The target was the prophage CP4-57 regulatory, AlpA-like protein from Pseudomonas.

Target sequence: MHLDTQKTLIRQSSLIEHLDLSRSGLDKLRKKDATFPKPIKDGPHRQATNFYVVAEVEAWIQAQIEKRDNA

Starting nanobody, numbered sequentially along the chain: EVQLVESGGGVVQPGGSLRLSCAASGFVYLLSIDYWYRQAAGIERELIARIHALGGTNYVDSVKGRFTISRDNSENTMYLQMNSLRAEDTGLYYCAKTIPITERATVTIWGQGTLVTVSS

The two are predicted to dock like this:
């Protein structure tokens, strides 16, 4: 299986599951950490679903691992 | 193509320890949930441990305090440390990895299993 993470999106609900966060936990993380990836809305309305670029999330995860390992 | 290969199974006395490894080949996927399952003869495969992308873990009660799941992303390998082994821990141990493939879908990749026998 080959995955182009630059072109792959993940729904917010799936991201929360993969990161072991609550919805409120993700909201807090986004406010606290300016380097966390910004969401993409599914459409123009307020309730549109948030998506994230997988490659951006993986880059952020890699940065967290490096902080842990260099501390 | 991602493939998972378990190793480290074997025969051990009650009270003993084993460390299982699950090596992933192919692309490194950081945004994954990793699992260990086991299957005793005649019983359905049971989830025993999981580890999330940021290191959060969950265990079934029967293994809490005895088993530890971990992951080394630099080696693309996850582990199951099994201590205080008992006869009921005998079975085939499988690793699995769930990754996102589209905005709506994930895939779960399974290993072929490694046998753990806790001797009489």
């Amino acid at each position: 299986m080959h995955l182009d993470t630059q072109k792959t999106l993940i729904r917010q609900s799936s991201l929360i599951e993969h990161l072991d966060l609550s919805r409120s936990g993700l909201d807090k993380l986004r406010k606290k950490d300016a380097t966390f990836p910004k969401p993409i809305k599914d459409g123009p309305h307020r309730q549109a679903t948030n998506f994230y670029v997988v490659a951006e999330v993986e880059a952020w995860i890699q940065a967290q691992i490096e902080k842990r390992d260099n501390a | 193509e991602v493939q998972l290969v378990e190793s480290g199974g074997g025969v051990v006395q009650p009270g003993g320890s084993l460390r299982l490894s699950c090596a992933a080949s192919g692309f490194v996927y950081l945004l994954s949930i990793d699992y260990w399952y086991r299957q005793a003869a005649g019983i359905e495969r049971e989830l025993i441990a999981r580890i999330h992308a940021l290191g959060g873990t969950n265990y079934v009660d029967s293994v809490k305090g005895r088993f530890t799941i971990s992951r080394d992303n630099s080696e693309n390998t996850m582990y199951l440390q099994m201590n205080s082994l008992r006869a009921e821990d005998t079975g085939l141990y499988y690793c699995a990895k769930t990754i996102p493939i589209t905005e709506r879908a994930t895939v779960t990749i399974w290993g072929q299993g490694t046998l753990v026998t806790v001797s009489s």

All structures and binding effects here are predictions rather than measurements, and they may be mistaken.

## Mutant 1: G56T and A105D

With G56T in CDR2 and A105D in CDR3, the modelled interface improved over the starting design. Gly56 had only grazed the target's Asp20, whereas threonine, with its hydroxyl and methyl groups, both rested against that residue and hydrogen-bonded to it. Position 105 made no consistent contact before or after. Elsewhere, the nanobody's Arg104 no longer crowded the like-charged target Arg11, although contacts with target Leu3 and Ile65 were lost. Either mutation could have helped, and both went forward in the new incumbent.

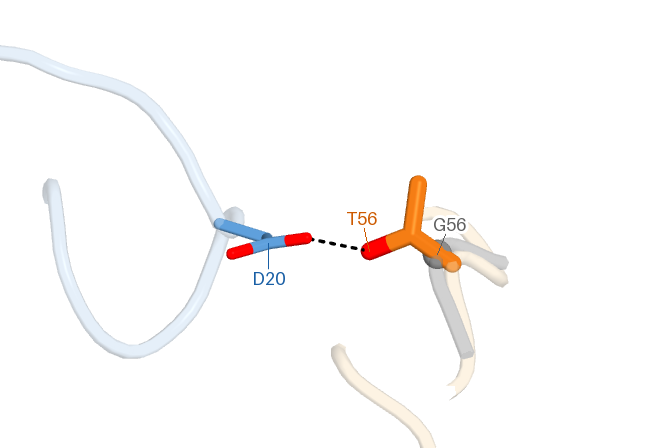
G56T beside target Asp20, with the old residue in gray, the new side chain in orange and the target in blue. Throughout, dashed lines are the polar contacts of just the one model drawn; the description keeps to bonds found in a majority of the models.

## Mutant 2: L54Y and I99F

Predicted affinity fell sharply with L54Y in CDR2 and I99F in CDR3. Leu54 had nestled against a hydrophobic patch formed by the target's Leu19, Trp60 and Ile61, while Ile99 had scarcely reached target His18. The mutant could not be placed reliably on the target. A larger, hydroxyl-tipped ring may fit that patch poorly, but Phe99 could also have contributed.

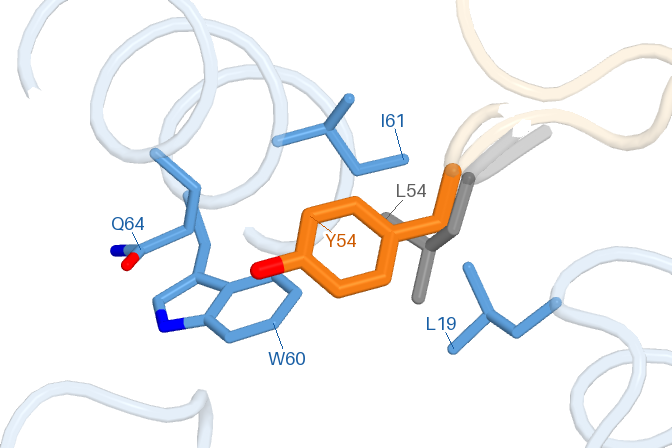
L54Y with target Leu19, Trp60, Ile61 and Gln64.

## Mutant 3: T98Q and P100L

The CDR3 pair T98Q and P100L ranked far worse than the incumbent. The backbone of Thr98 had hydrogen-bonded to target His18, which Gln98 merely brushed. Leu100 kept proline's contacts with target Ile10 and Val54, but the nanobody's Leu31 lost Val54, and new contacts at the target's N-terminus did not compensate. Proline and threonine both restrict the backbone, so replacing them may have unsettled the loop.

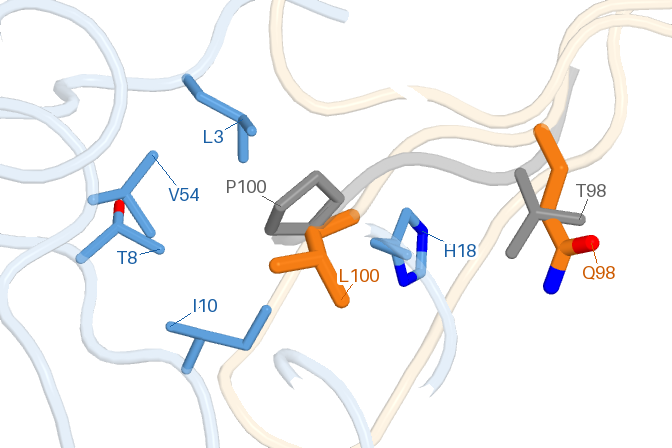
T98Q and P100L with target Leu3, Thr8, Ile10, His18 and Val54.

## Mutant 4: L31I and L54Q

Combining L31I in CDR1 with L54Q was predicted to diminish binding greatly. Leu31 had been surrounded by the target's Ile10, Leu15, His18, Val54, Val57, Glu58 and Ile61, with its backbone hydrogen-bonded to Glu58. No dependable arrangement emerged for the mutant. Isoleucine preserves the hydrophobic character of position 31, whereas glutamine brings a polar amide to the greasy patch that Leu54 had covered, making it the likelier culprit.

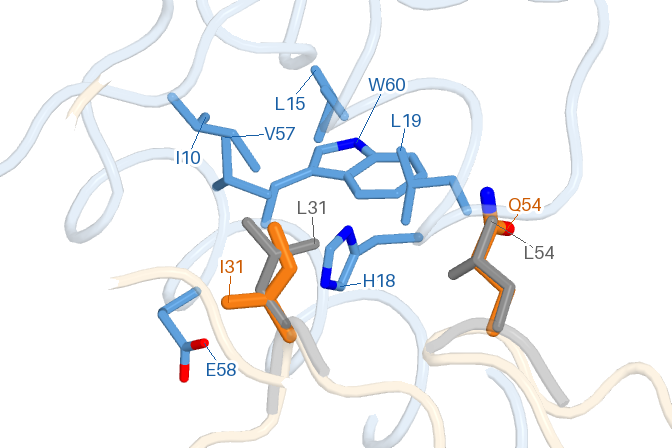
L31I and L54Q among target Ile10, Leu15, His18, Leu19, Val57, Glu58 and Trp60.

## Mutant 5: L54R and T98Q

The modelled interaction got weaker with L54R and T98Q. Arg54 lay against the target's Leu19 and Leu21 and hydrogen-bonded to the Leu19 backbone, but it gave up Trp60 and Ile61. The nanobody's Leu30 and Leu31 also lost target Ile61. This time Gln98 retained the backbone hydrogen bond to target His18, so the lost hydrophobic contact seemed the more plausible explanation.

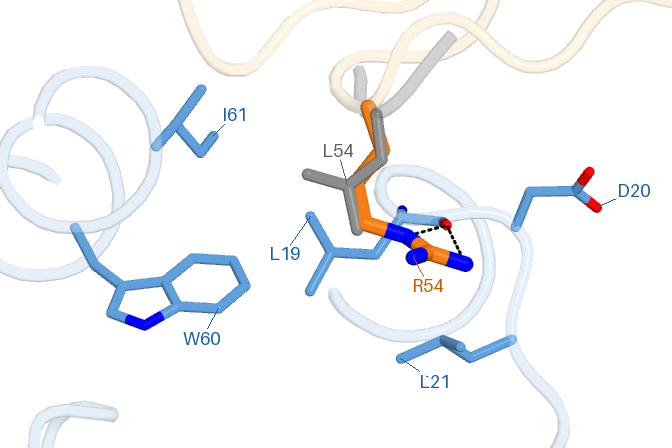
L54R with target Leu19, Asp20, Leu21, Trp60 and Ile61.

## Mutant 6: I33L and R104S

I33L in CDR1 and R104S in CDR3 left predicted affinity about the same, and neither was kept. Leu33 leaned on the target's Glu17 and His18 just as isoleucine had. Arg104 had only skimmed target Leu9, Arg11 and Phe51, and the smaller serine settled against Leu9 and Phe51. Both positions appeared to allow some latitude.

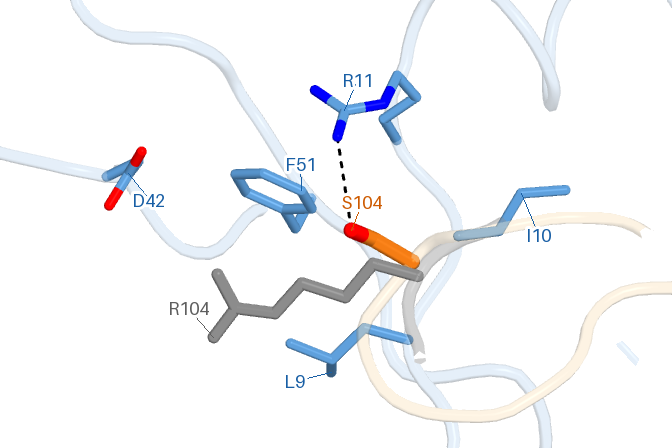
R104S with target Leu9, Ile10, Arg11, Asp42 and Phe51.

## Mutant 7: L54K and T56S

When CDR2 received L54K and T56S, the modelled interface deteriorated badly. Leu54 had covered the target's hydrophobic patch and Thr56 had bonded to target Asp20, but the mutant's placement was too uncertain to assign contacts. Serine retains a hydroxyl, so suspicion fell mainly on lysine, whose charge would be costly to bury against a nonpolar surface.

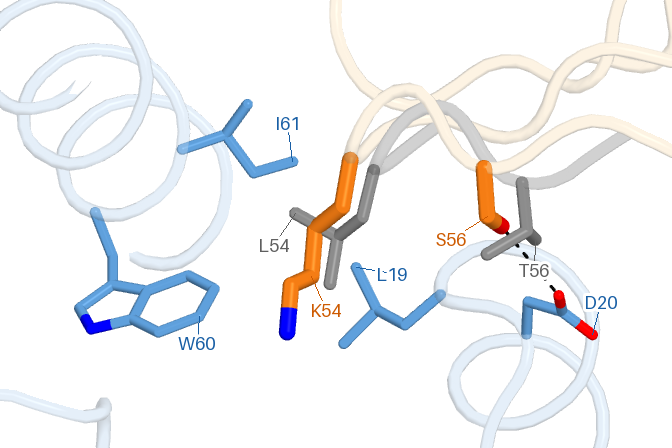
L54K and T56S with target Leu19, Asp20, Trp60 and Ile61.

## Mutant 8: H52G and N58K

H52G and N58K, both in CDR2, were predicted to boost binding, and this mutant became the incumbent. His52 had rested against the target's His18 and Asp20, which glycine hardly reached. Lys58 came just within reach of Asp20, where asparagine had made no lasting contact.

The nanobody's Arg50 gained a salt bridge to target Asp20 and a hydrogen bond to the backbone of target Glu17, while its Thr56 lost the hydrogen bond to Asp20. Extra room for Arg50 or extra positive charge near these acidic residues could have accounted for the gain.

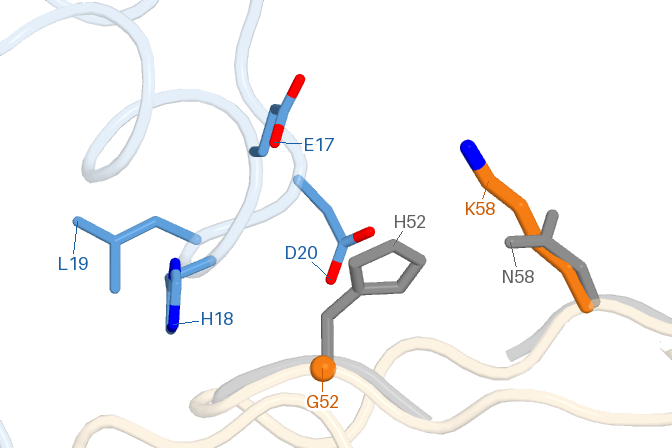
H52G and N58K along target Glu17, His18, Leu19 and Asp20.

## Mutant 9: G52Y and L54Y

Two tyrosines, G52Y and L54Y, made the modelled interaction much weaker. Tyr52 lay against the target's Glu17, His18 and Asp20, but the nanobody's Arg50 lost its bonds there, with Lys58 taking over the salt bridge. Tyr54 left the hydrophobic patch for target Gln64, and the nanobody's Leu31 parted from target Ile61. The added bulk apparently disrupted more useful contacts than it supplied.

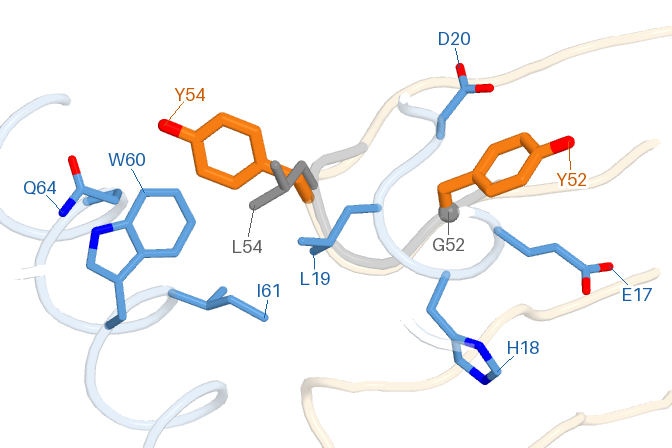
G52Y and L54Y with target Glu17 to Asp20, Trp60, Ile61 and Gln64.

## Mutant 10: L31I and I101E

The mutant carrying L31I and the CDR3 mutation I101E ranked about level with the incumbent, which stayed in place. Ile31 lost contact with the target's Ile10, Leu15 and Ile61, but kept His18, Val54 and Val57, and leaned on Glu58 while preserving the backbone hydrogen bond to it. Position 101 remained peripheral, grazing target Leu9 instead of Thr8. This tolerance of isoleucine pointed further toward L54Q as the problem in mutant 4.

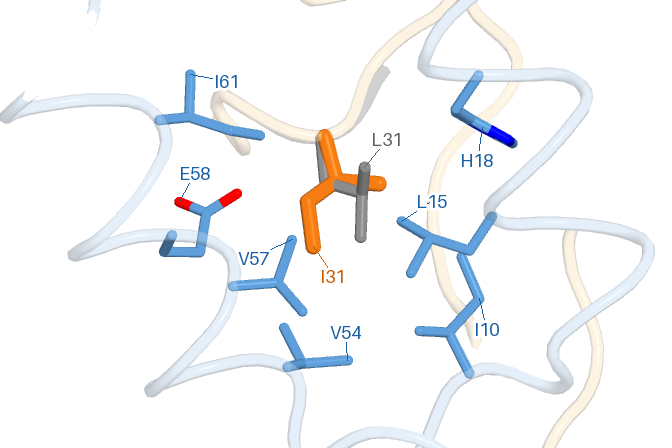
L31I among target Ile10, Leu15, His18, Val54, Val57, Glu58 and Ile61.

## Mutant 11: I33L and P100L

With I33L and P100L, predicted affinity fell steeply. Ile33 had sat against the target's Glu17 and His18, and Pro100 against its Val54, but the mutant yielded no trustworthy complex. Since I33L had been tolerated in mutant 6 and P100L had also featured in mutant 3, the loss of proline's rigid ring was the more likely cause.

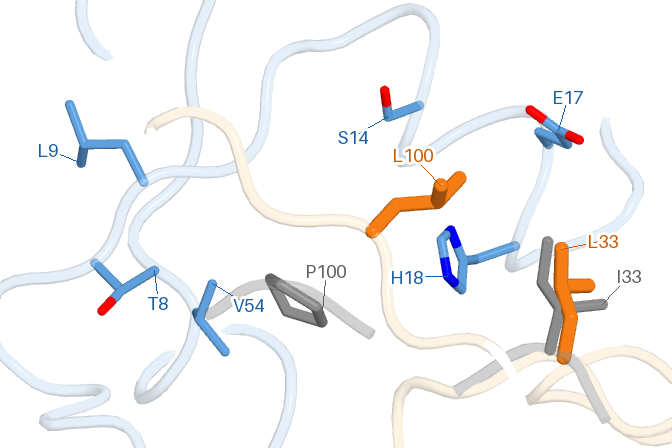
I33L and P100L with target Thr8, Leu9, Ser14, Glu17, His18 and Val54.

## Mutant 12: L30T and T98I

L30T in CDR1, together with T98I, ranked far worse. Thr30 kept the backbone hydrogen bond to the target's Glu58 but lost leucine's packing against Glu58, Ile61 and Gln62, probably because it was too short. Ile98 lost the backbone hydrogen bond to target His18. Isoleucine branches near the backbone as threonine does, so threonine's smaller size or hydroxyl may matter, although the two mutations' effects could not be separated.

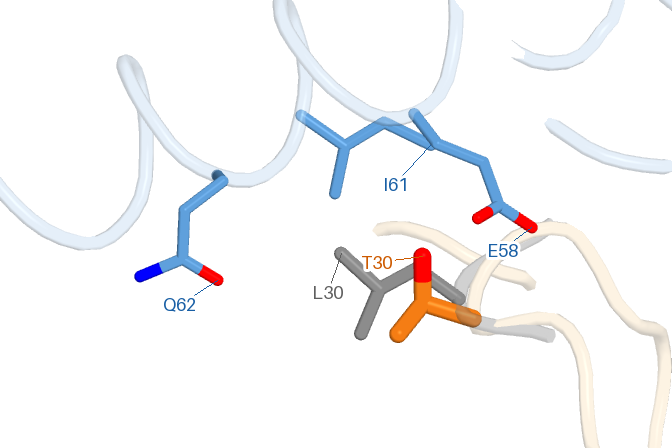
L30T beside target Glu58, Ile61 and Gln62.

## Mutant 13: I33H and A53K

The modelled interface deteriorated severely under I33H and the CDR2 mutation A53K. Ala53 had shared a backbone-to-backbone hydrogen bond with target His18, and Ile33 had pressed against that histidine and the neighboring Glu17. How the mutant would sit remained unclear. A long lysine may not fit where the backbones approach so closely, and a polar ring may be a poor substitute for isoleucine.

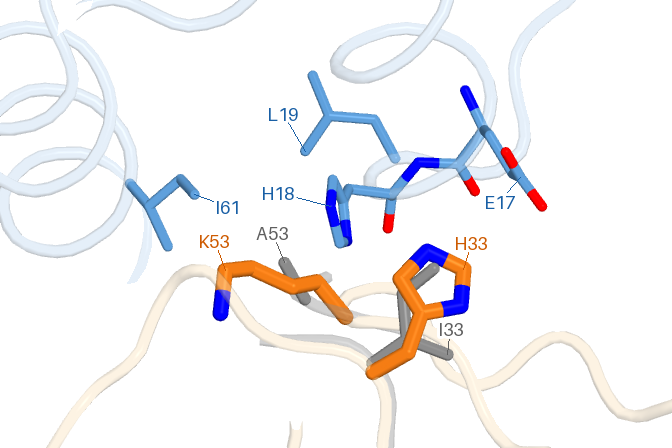
I33H and A53K with target Glu17, His18, Leu19 and Ile61.

## Mutant 14: R50F and E103R

R50F in CDR2 and E103R in CDR3 were predicted to diminish binding sharply. Arg50 had bonded to the target's Asp20 and the backbone of its Glu17, while Glu103 had paired backbones with target Leu9. No reliable binding geometry came out for the mutant. Phenylalanine cannot reproduce arginine's polar bonds, but the charge reversal at position 103 may have hurt too.

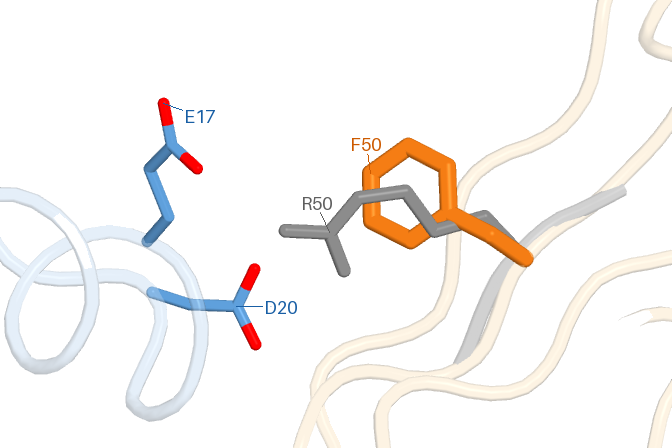
R50F near target Glu17 and Asp20, with the mutant laid onto the incumbent's pose.

## Mutant 15: I33L and L54H

Pairing I33L with L54H made the modelled interaction far weaker. The incumbent had used Ile33 against target Glu17 and His18, and Leu54 against the hydrophobic patch, but the replacements could not be positioned with any certainty. Given the earlier tolerance of I33L, histidine's polarity and flat shape seemed the likelier mismatch, in line with the other replacements of Leu54.

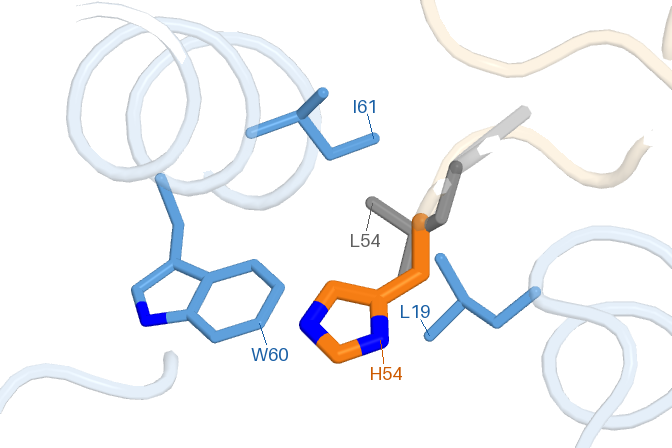
L54H with target Leu19, Trp60 and Ile61.

## Mutant 16: T56G and R104I

Predicted affinity held roughly steady with T56G and R104I, so the incumbent remained. Gly56 gave up most of threonine's contact with target Asp20. Ile104 stayed against the target's Phe51 but lost arginine's salt bridge to Asp42 and backbone hydrogen bond to Arg11. Meanwhile, the nanobody's Asp105 gained hydrogen bonds to target Leu9 and Ser14 and contact with Arg11, which may have offset those losses.

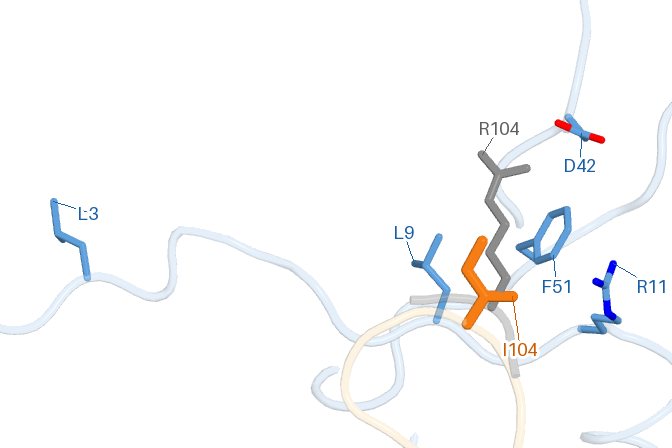
R104I with target Leu3, Leu9, Arg11, Asp42 and Phe51.

## Mutant 17: G52H and I101D

With G52H, which restored the starting histidine, and I101D, predicted affinity rose, and both were kept. His52 settled against target Asp20, which glycine had hardly touched, while position 101 stayed at the fringe, near target Thr8 and now Leu9.

The surrounding bonds shifted as well. The nanobody's Arg50 moved its salt bridge from target Asp20 to Glu17, releasing the Glu17 backbone, and its Thr56 regained the hydrogen bond to Asp20. In CDR3, Asp105 bonded to the backbone of target Arg11, while Arg104 lost its salt bridge to target Asp42. This rearrangement may explain the gain, but neither mutation could be credited alone.

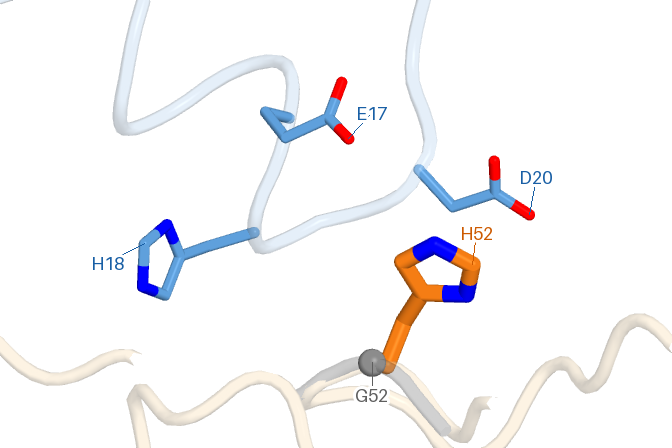
G52H with target Glu17, His18 and Asp20.

## Mutant 18: R50L and P100A

The combination of R50L and P100A ranked worse. Leu50 made no consistent contact, forfeiting the salt bridge to target Glu17, and Ala100 lay against target Ile10 rather than Val54. The nanobody's Tyr29 lost target Val54 and Glu58, and its Asp105 lost a salt bridge to target Arg11. Added packing by the nanobody's Leu31 and His52 apparently could not make up the difference.

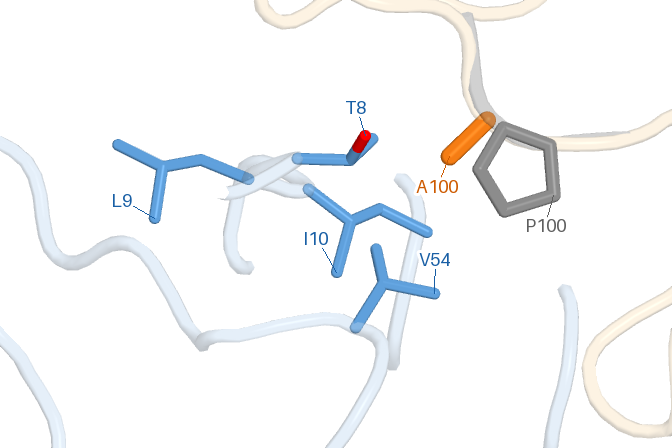
P100A with target Thr8, Leu9, Ile10 and Val54.

## The overall picture

Mutant 17 was the best design and ranked far better than the start. It carried G56T, N58K, I101D and A105D, with position 52 back at histidine, and its interface was predicted with confidence.

Final sequence: EVQLVESGGGVVQPGGSLRLSCAASGFVYLLSIDYWYRQAAGIERELIARIHALGTTKYVDSVKGRFTISRDNSENTMYLQMNSLRAEDTGLYYCAKTIPDTERDTVTIWGQGTLVTVSS

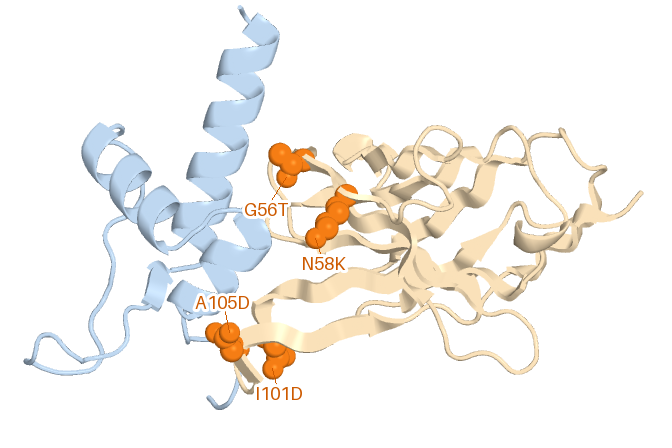
The whole final complex, with the target in pale blue, the nanobody in pale orange and the side chains that differ from the start as orange spheres.

The predictions favored a binder with aliphatic side chains against the target's helices. The nanobody's Leu54 covered target Leu19, Trp60 and Ile61, its Leu31 sat among target Ile10, Leu15, His18, Val54, Val57 and Ile61, and its Leu30 lay along target Glu58, Ile61 and Gln62. Swapping leucine and isoleucine appeared acceptable at binder positions 31 and 33. Backbone hydrogen bonds framed this core, running from binder positions 30 and 31 to target Glu58, and from the binder's compact Ala53 and Thr98 to target His18. Proline was favored at binder position 100, against target Val54.

Around the core, the predictions favored polar partners for the target's charged residues: binder Arg50 for Glu17 or Asp20, binder His52 and Thr56 for Asp20, and binder Asp105 for Arg11 and the nearby Ser14. This rim seemed more adaptable, with alternatives tolerated at binder positions 52, 56, 101 and 104.

Because mutations came in pairs, the cautions are inferences. The clearest is to avoid polar, charged or polar aromatic replacements for the binder's Leu54. The predictions also discouraged shortening its Leu30, putting a long side chain in place of Ala53, replacing Thr98 or Pro100, or trading the charge of Arg50 for a hydrophobic group.